# Reshaping an antibody interface on an XRE family transcriptional regulator

The target is an XRE family transcriptional regulator from *Comamonas terrigena*; the chain shown may be one domain of it. Proteins of this family typically bind DNA through a helix-turn-helix.

Target sequence: MPLFDSRPVLWKNIAALMLKKYGRENLNQLAREAKFGPATASRIKAQDTSVGIEVIDRVATVLGVHPWQLLHEDFNPEFPSNSTNLSPLALDLAQQLDAIPDQTAREKAHALATQVLSLAAASITAPPSPEEPPTQQPG

The binder is an antibody Fv, one heavy-chain and one light-chain variable domain.

Starting design: VH: EVQLQQSGAELVKPGASVKLSCKASGYTSTNSDMHWVKQRPGRGLEWIGRIFFDDGDTKYNLKFKSKATLTVDKPSSTAYMQLSSLTSEDSAVYYCARADFEHFDYLEYWGQGTTLTVSS VL: QAVVTQESALTTSPGETVTLTCRSSTGAITEDHFANWVQEKPRHLFTGLIGGTKSRLPGVPARFSGSLIGNKAALTITGAQTEDEAIYFCALDGRDYVVFGGGTKLTVL

Here is the predicted structure of the unmutated complex.
Amino acid sequence: MPLFDSRPVLWKNIAALMLKKYGRENLNQLAREAKFGPATASRIKAQDTSVGIEVIDRVATVLGVHPWQLLHEDFNPEFPSNSTNLSPLALDLAQQLDAIPDQTAREKAHALATQVLSLAAASITAPPSPEEPPTQQPG
Amino acid sequence: EVQLQQSGAELVKPGASVKLSCKASGYTSTNSDMHWVKQRPGRGLEWIGRIFFDDGDTKYNLKFKSKATLTVDKPSSTAYMQLSSLTSEDSAVYYCARADFEHFDYLEYWGQGTTLTVSS
Amino acid sequence: QAVVTQESALTTSPGETVTLTCRSSTGAITEDHFANWVQEKPRHLFTGLIGGTKSRLPGVPARFSGSLIGNKAALTITGAQTEDEAIYFCALDGRDYVVFGGGTKLTVL
């Protein structure tokens, strides 16, 4: 296996999150909010020196993500993953979906599974009546 | 809190080299740079350069790039500055400065200074 | 390279509010210059006060504050004390270089 280099992934994800949060790649604003300065900011962008774990933690905190998400090659800020706590049933279903080799068939299976899950969720959790106060429990 | 202890005063002859040290104590983070600053009477402060403790990455003021060489020893939390081909213009007080855990890259803590006298 | 200019000297009295300024020859000072303010007391005692334009560093008295005023960085001492008599340097951080101002000698009478 080639040696992993997380620095390009880190920069890509930080840049995308800055665009979402600030409307542009405002690295200096991120540095101010995360309590580091231009030297550390330069190292993150240049991708040719080390970036400390504490810096990654601070950036993740400011950008509202978990540190592992900044290092994830497939991170998408519009659909952030929270899959670290998926149940065995959810993981099994995801693996079955990925085992479908044809992309068109996989997309159809996903659409059908989504409809089935929507129907199952609706039969269990009816919305409360407008006259009922927000105190209904549990659930 | 960080405390910076610099090496003692130096009296050297023109053309020699000298190696100044700056030891950080009370904190050993590698996430911050050590800065070196020159002060001569009536000349204010001049930034010499910075070095990153984690991997030794350096940036120099172009004025000092052929004069100063910055290095670090991570296990002892000590930064070094070697000054070469000394002239009377190098007579000054030299400071190291760095940040704490809370604000990386700021000029928060300063050493006591090392006086260098270059005299024939 | 930029030239950073400060007042050479200012005089104030205990209890007064005084503002020191810092100007760059290359244009307006902004948040992107990460201005630092550093205090030099006698016998070469240097202490950082402000970083990143307005962030007061740990242990620095609340009477010190940093800001931008017009095109300049500013250090304001609200209710100056006799121990605030010192030389104050601003420093601008341009990522690959740091530039110090000439320093302002503050006298508190």

Residues are numbered sequentially along each chain shown, not by an antibody scheme. Every structure and every ranking below was computed by modelling; none was measured in a laboratory.

## The site

The antibody sits on target helices and the loops between them. The surface is rich in positive charge, with Arg32, Lys35, Arg43, Lys45 and Arg58, and also offers polar Thr40, Thr49 and Ser50 and a less polar patch around Phe36, Pro38 and Ala39.

In the starting design, heavy-chain Asp33 formed a salt bridge with target Arg43, and heavy-chain Phe52 lay against the same arginine. Heavy-chain Asp54 and Asp55 hydrogen-bonded to Ser50. In the third heavy-chain loop, Glu102 paired with Lys35, Phe104 covered Phe36 and its neighbors, and Asp105 reached Thr40 and Arg43. Light-chain Asp32 paired with Arg32, while light-chain Phe34 filled a contact with Asn28, Ala31, Arg32, Gly37 and Pro38.

Each round below was built on the reference, meaning the best-ranked design so far. The starting design was the first reference.

## Round 1: heavy-chain p.Phe52Ile/p.Asp54Gly

This pair of mutations in the second heavy-chain loop ranked far lower than the reference, which stayed unchanged. Phe52 had packed against target Arg43, and the Asp54 side chain had hydrogen-bonded to Ser50. The model did not settle on a placement for the variant, so its new contacts cannot be read. A likely contribution is that glycine has no side chain with which to replace the bond to Ser50, but the two changes were not separated.

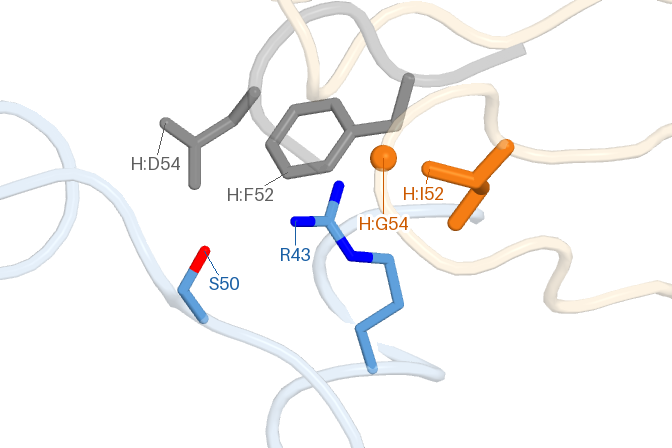
Heavy-chain p.Phe52Ile/p.Asp54Gly near target Arg43 and Ser50, with the old side chains gray, the new ones orange and the target residues blue. Throughout, dashed lines are the polar contacts of just the one model drawn; the text counts only contacts that most of the models share.

## Round 2: heavy-chain p.Asp105Glu with light-chain p.Phe34Tyr/p.Asp93Tyr

Computed binding went down sharply, and the reference was kept. Heavy-chain Asp105 had bonded to Thr40 and to the backbone of Gly37 and Thr40, besides its salt bridge with Arg43. Light-chain Phe34 had packed on five target residues, and light-chain Asp93 on Pro38. No dependable pose emerged for the triple variant. Glutamate keeps the negative charge but is longer, so it may not fit where aspartate did.

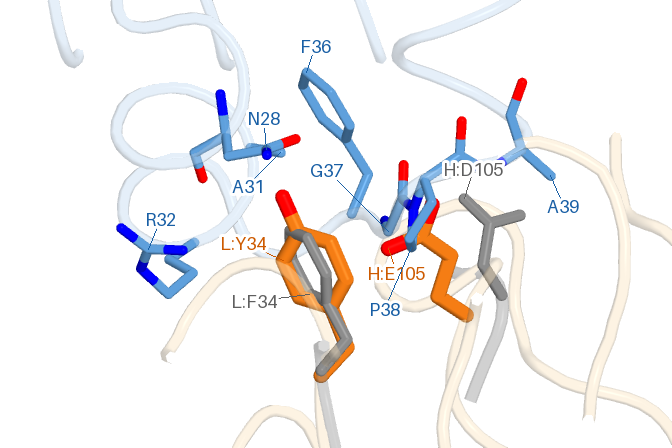
Light-chain p.Phe34Tyr and heavy-chain p.Asp105Glu, laid onto the earlier design's pose, near target Asn28, Arg32, Gly37, Pro38 and Ala39.

## Round 3: heavy-chain p.Glu102Gln/p.Asp105Gly with light-chain p.Arg95Lys

The variant ranked lower, so none of the three mutations was carried forward. In the reference, heavy-chain Glu102 formed a salt bridge with target Lys35, Asp105 held its network around Thr40 and Arg43, and light-chain Arg95 packed on Pro38 and Ser42. The variant's own contacts were too uncertain to interpret. Two negative charges were removed from a positively charged surface, which plausibly weakened the predicted attraction; the part played by Arg95Lys is unknown.

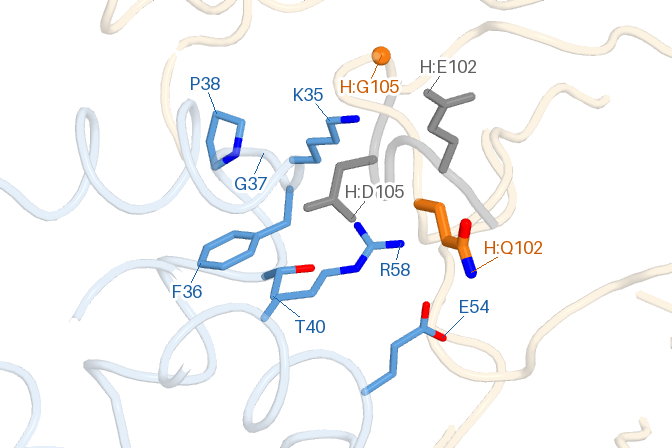
Heavy-chain p.Asp105Gly/p.Glu102Gln, laid onto the earlier design's pose, near target Lys35, Gly37, Thr40 and Arg58.

## Round 4: heavy-chain p.Asp55Glu/p.Phe101Tyr with light-chain p.Phe34Tyr

The predicted effect was negative, and the reference did not change. The Asp55 side chain had bonded to the backbone of Ser50. Heavy-chain Phe101 had used its own backbone to bond to Arg58, a contact that does not directly depend on its ring. Light-chain Phe34 had made broad packing contacts. With no reliable pose for the variant, the loss cannot be assigned, though tyrosine's added hydroxyl may suit the packed position of Phe34 poorly.

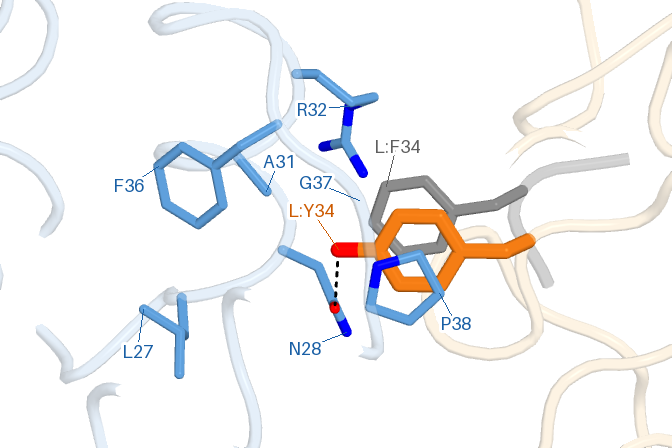
Light-chain p.Phe34Tyr near target Leu27, Asn28, Ala31, Arg32, Phe36, Gly37 and Pro38.

## Round 5: heavy-chain p.Asp33Val/p.Asp54Gly

This combination ranked far lower, leaving the reference as it was. Asp33, in the first heavy-chain loop, had formed a salt bridge with target Arg43, while Asp54 had bonded to Ser50. The modelled position of the variant was unsettled. Valine carries no charge and so cannot replace the salt bridge, a probable part of the loss, although Asp54Gly changed at the same time.

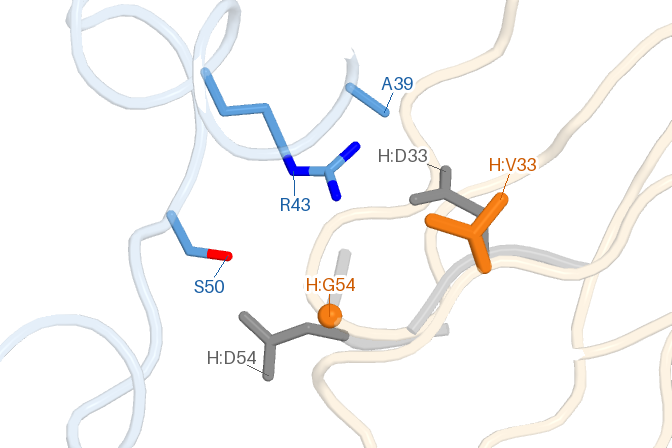
Heavy-chain p.Asp33Val/p.Asp54Gly, laid onto the earlier design's pose, near target Ala39, Arg43 and Ser50.

## Round 6: heavy-chain p.Phe52Gln with light-chain p.Phe34Val

Computed binding fell a long way, and both phenylalanines remained in the reference. One had packed on target Arg43, the other on the patch running from Asn28 to Pro38. The variant's replacement contacts could not be resolved. Both mutations removed an aromatic ring, and the smaller valine probably covers less of the light-chain patch.

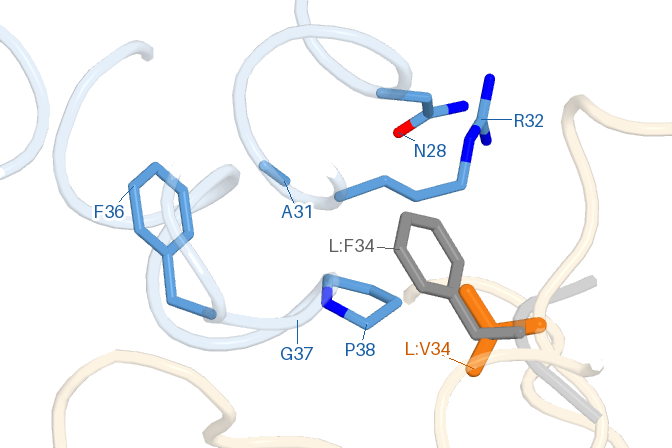
Light-chain p.Phe34Val, laid onto the earlier design's pose, near target Asn28, Ala31, Arg32, Gly37 and Pro38.

## Round 7: heavy-chain p.Phe52Glu/p.Asp55Asn

The predicted effect was strongly negative, so the reference stood. Phe52 had packed on target Arg43, and Asp55 had bonded to the backbone of Ser50. Glutamate at position 52 might have been expected to attract Arg43, yet the model found no trustworthy arrangement. Perhaps the added charge did not make up for the lost ring, but Asp55Asn may also have contributed.

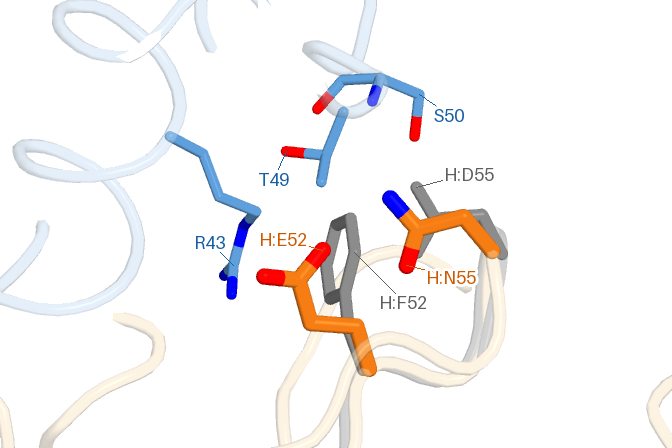
Heavy-chain p.Phe52Glu/p.Asp55Asn, laid onto the earlier design's pose, near target Arg43, Thr49 and Ser50.

## Round 8: heavy-chain p.Phe52Trp with light-chain p.Asp32Tyr

Again the variant ranked far lower and the reference was retained. Light-chain Asp32 had formed a salt bridge with target Arg32 and a hydrogen bond to Asn28; heavy-chain Phe52 had packed on Arg43. No firm pose was available for comparison. Tyrosine is uncharged, so losing the pairing with Arg32 is a reasonable suspect. Tryptophan kept an aromatic ring at position 52 but is larger, and its separate effect is unknown.

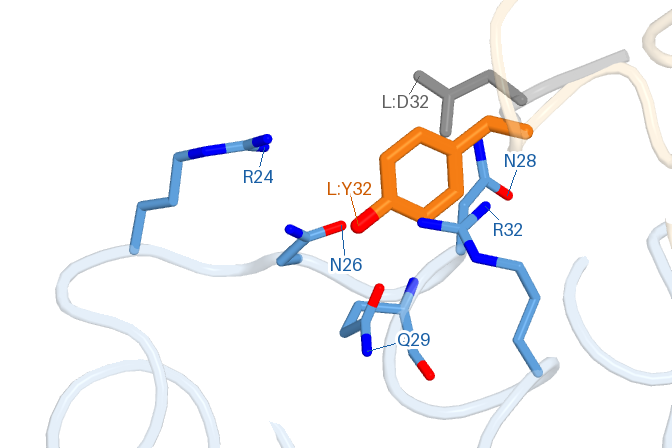
Light-chain p.Asp32Tyr, laid onto the earlier design's pose, near target Arg24, Asn26, Asn28, Gln29 and Arg32.

## Round 9: heavy-chain p.Asp54Gln/p.Asp105Asn with light-chain p.Asp32Lys

All three mutations replaced an aspartate, and the result ranked far lower; the reference kept all three acids. They had served Ser50, the Thr40 and Arg43 region, and Arg32 with Asn28, respectively. The variant's contacts remained undefined. Lysine at light-chain position 32 would place a positive charge where aspartate had paired with Arg32, so repulsion is a likely factor, though not an isolated one.

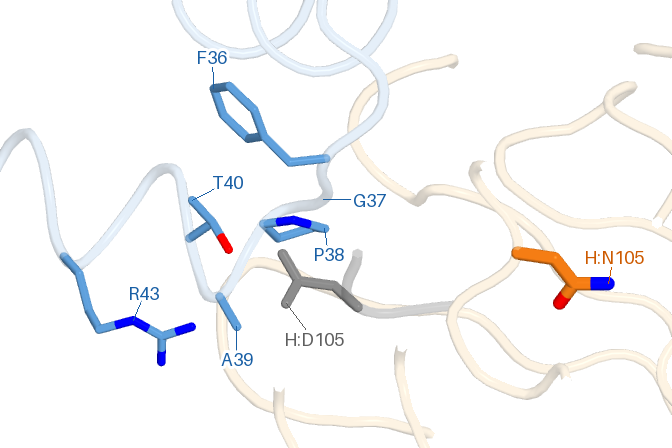
Heavy-chain p.Asp105Asn, laid onto the earlier design's pose, near target Gly37, Ala39, Thr40 and Arg43.

## Round 10: heavy-chain p.Asp57Tyr with light-chain p.Asp93Phe

This pair ranked higher and became the new reference, with both mutations carried forward. Heavy-chain Asp57 had packed only on target Thr49; Tyr57 packed on Arg43, Ala46 and Thr49. Light-chain Phe93 made only marginal contact with Pro38. Elsewhere, heavy-chain Asp55 gained a bond to Thr49, while Glu102 lost its salt bridge with Lys35. The larger tyrosine's wider coverage may have outweighed that loss, but the pair was not tested apart.

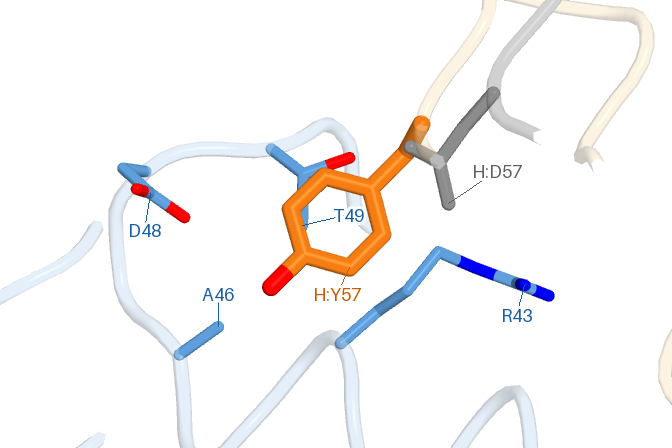
Heavy-chain p.Asp57Tyr near target Arg43, Ala46, Asp48 and Thr49.

## Round 11: heavy-chain p.Asp54Gln with light-chain p.Arg95Glu

Computed binding went up, and both mutations joined the reference. Heavy-chain Gln54 packed on target Ser50 where Asp54 had hydrogen-bonded to it. Light-chain Arg95 had touched Leu27, Pro38, Ala41 and Ser42, bonded to Asn28, and sat close to Lys45, which has the same charge. Glu95 kept only the packing on Ser42. Relief of the repulsion from Lys45 may explain a gain made with fewer local contacts, but the share due to Gln54 is unresolved.

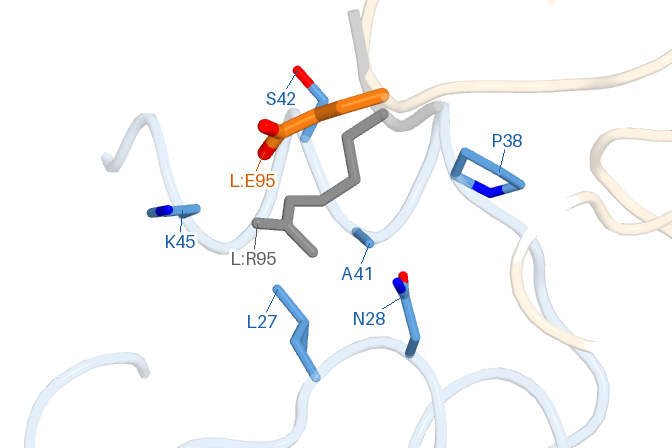
Light-chain p.Arg95Glu near target Leu27, Asn28, Pro38, Ala41, Ser42 and Lys45.

## Round 12: heavy-chain p.Phe104Lys with light-chain p.Phe93Asp/p.Val98Thr

The variant ranked higher, and all three mutations entered the reference, returning light-chain position 93 to its original aspartate. Heavy-chain Phe104 had packed on target Phe36; Lys104 packed on Lys35 instead. Light-chain Asp93 still touched Pro38, and position 98 had no steady target contact before or after. Nearby, heavy-chain Phe101 gained packing on Thr40, and Asp105 gained a bond to the backbone of Ala39. A lysine beside a lysine is not an obvious improvement, and the contacts do not settle why the ranking rose.

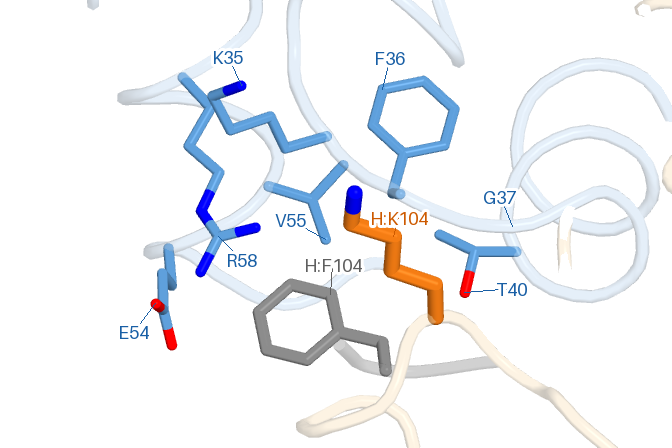
Heavy-chain p.Phe104Lys near target Lys35, Phe36, Gly37, Thr40, Glu54 and Arg58.

## Round 13: heavy-chain p.Arg50Asn/p.Phe52Tyr

The predicted effect was strongly negative, and the reference was left alone. Arg50 had packed on target Ala39 despite lying near the like-charged Arg43; Asn50 had no steady contact. Tyr52 still packed on Arg43, as Phe52 had. Light-chain Glu95 also lost its contacts with Ser42. The shorter asparagine probably could not cover Ala39, making position 50 the more visible local loss, without clearing Tyr52.

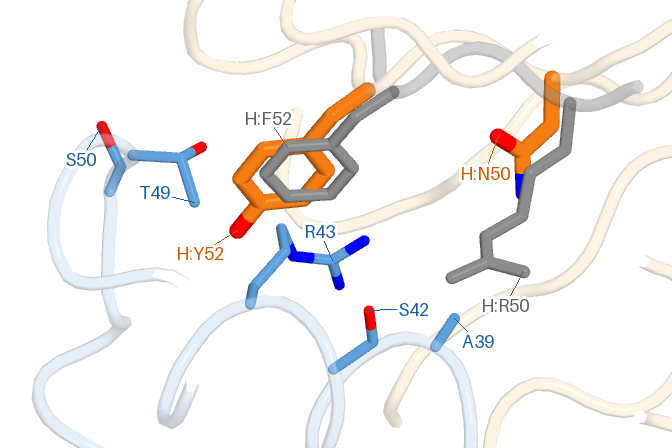
Heavy-chain p.Phe52Tyr/p.Arg50Asn near target Ala39, Ser42, Arg43, Thr49 and Ser50.

## Round 14: heavy-chain p.Arg50Trp/p.Asp105Tyr

This variant ranked far lower, and the reference held. Arg50 had packed on target Ala39, while Asp105 had bonded to Thr40 and to the backbone of Gly37, Ala39 and Thr40. The variant's pose was not dependable. Tyrosine is much bulkier than aspartate and lacks its charge, so it probably could not take over that compact polar role; the effect of Trp50 was not isolated.

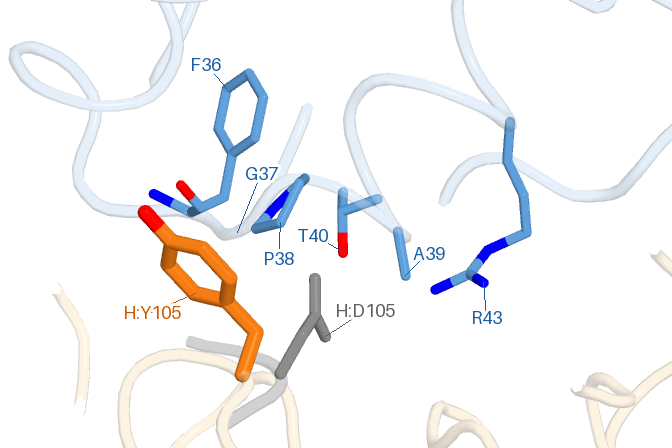
Heavy-chain p.Asp105Tyr, laid onto the earlier design's pose, near target Gly37, Ala39, Thr40 and Arg43.

## The final design

The reference from Round 12 was the best design overall, ranking far higher than the start. It carries heavy-chain p.Asp54Gln/p.Asp57Tyr/p.Phe104Lys and light-chain p.Arg95Glu/p.Val98Thr. Its modelled interface is only moderately confident.

Final design: VH: EVQLQQSGAELVKPGASVKLSCKASGYTSTNSDMHWVKQRPGRGLEWIGRIFFQDGYTKYNLKFKSKATLTVDKPSSTAYMQLSSLTSEDSAVYYCARADFEHKDYLEYWGQGTTLTVSS VL: QAVVTQESALTTSPGETVTLTCRSSTGAITEDHFANWVQEKPRHLFTGLIGGTKSRLPGVPARFSGSLIGNKAALTITGAQTEDEAIYFCALDGEDYTVFGGGTKLTVL

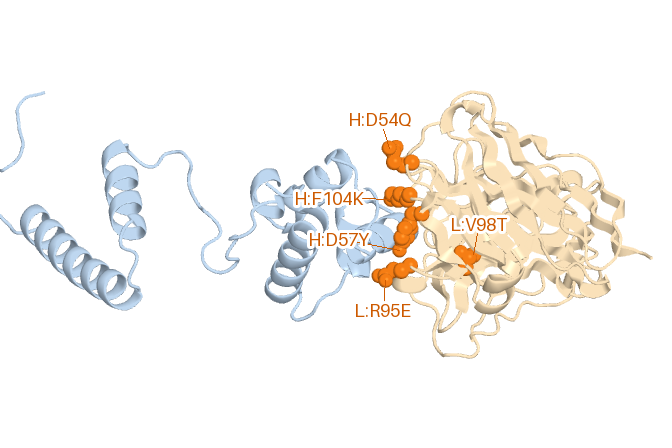
The whole final complex, with the target pale blue, the binder pale orange and the side chains that differ from the start shown as orange spheres.

## What this target wants from a binder

The predictions favor acids opposite the target's positive charges. Heavy-chain Asp33 faces Arg43, light-chain Asp32 faces Arg32, and light-chain Glu95 pairs with Lys45 in the final model. Every variant that replaced either aspartate ranked far lower, always alongside another mutation.

Heavy-chain position 105 favors aspartate: glutamate, glycine, asparagine and tyrosine all appeared in lower-ranked variants, which hints that both compact size and charge matter. Asp55 also looks worth keeping for its bonds to Thr49 and Ser50.

Aromatic side chains are favored at heavy-chain positions 52 and 57 and light-chain position 34. Phenylalanine was the best-supported choice at 52 and 34, and tyrosine at 57. Arg50 is favored for its cover of Ala39, even with Arg43 nearby.

Some positions tolerate change. Heavy-chain Gln54 appeared in both a lower-ranked and a higher-ranked variant, so its effect seems to depend on its partners. Lys104 came with a gain that remains unexplained, and light-chain position 93 gave no clear preference.

The predictions advise against removing acids that face arginine, placing positive charge near Arg32 or Lys45, and trimming the side chains that cover Ala39 and the Asn28 to Pro38 patch. Because mutations were nearly always combined, these remain preferences to test one at a time.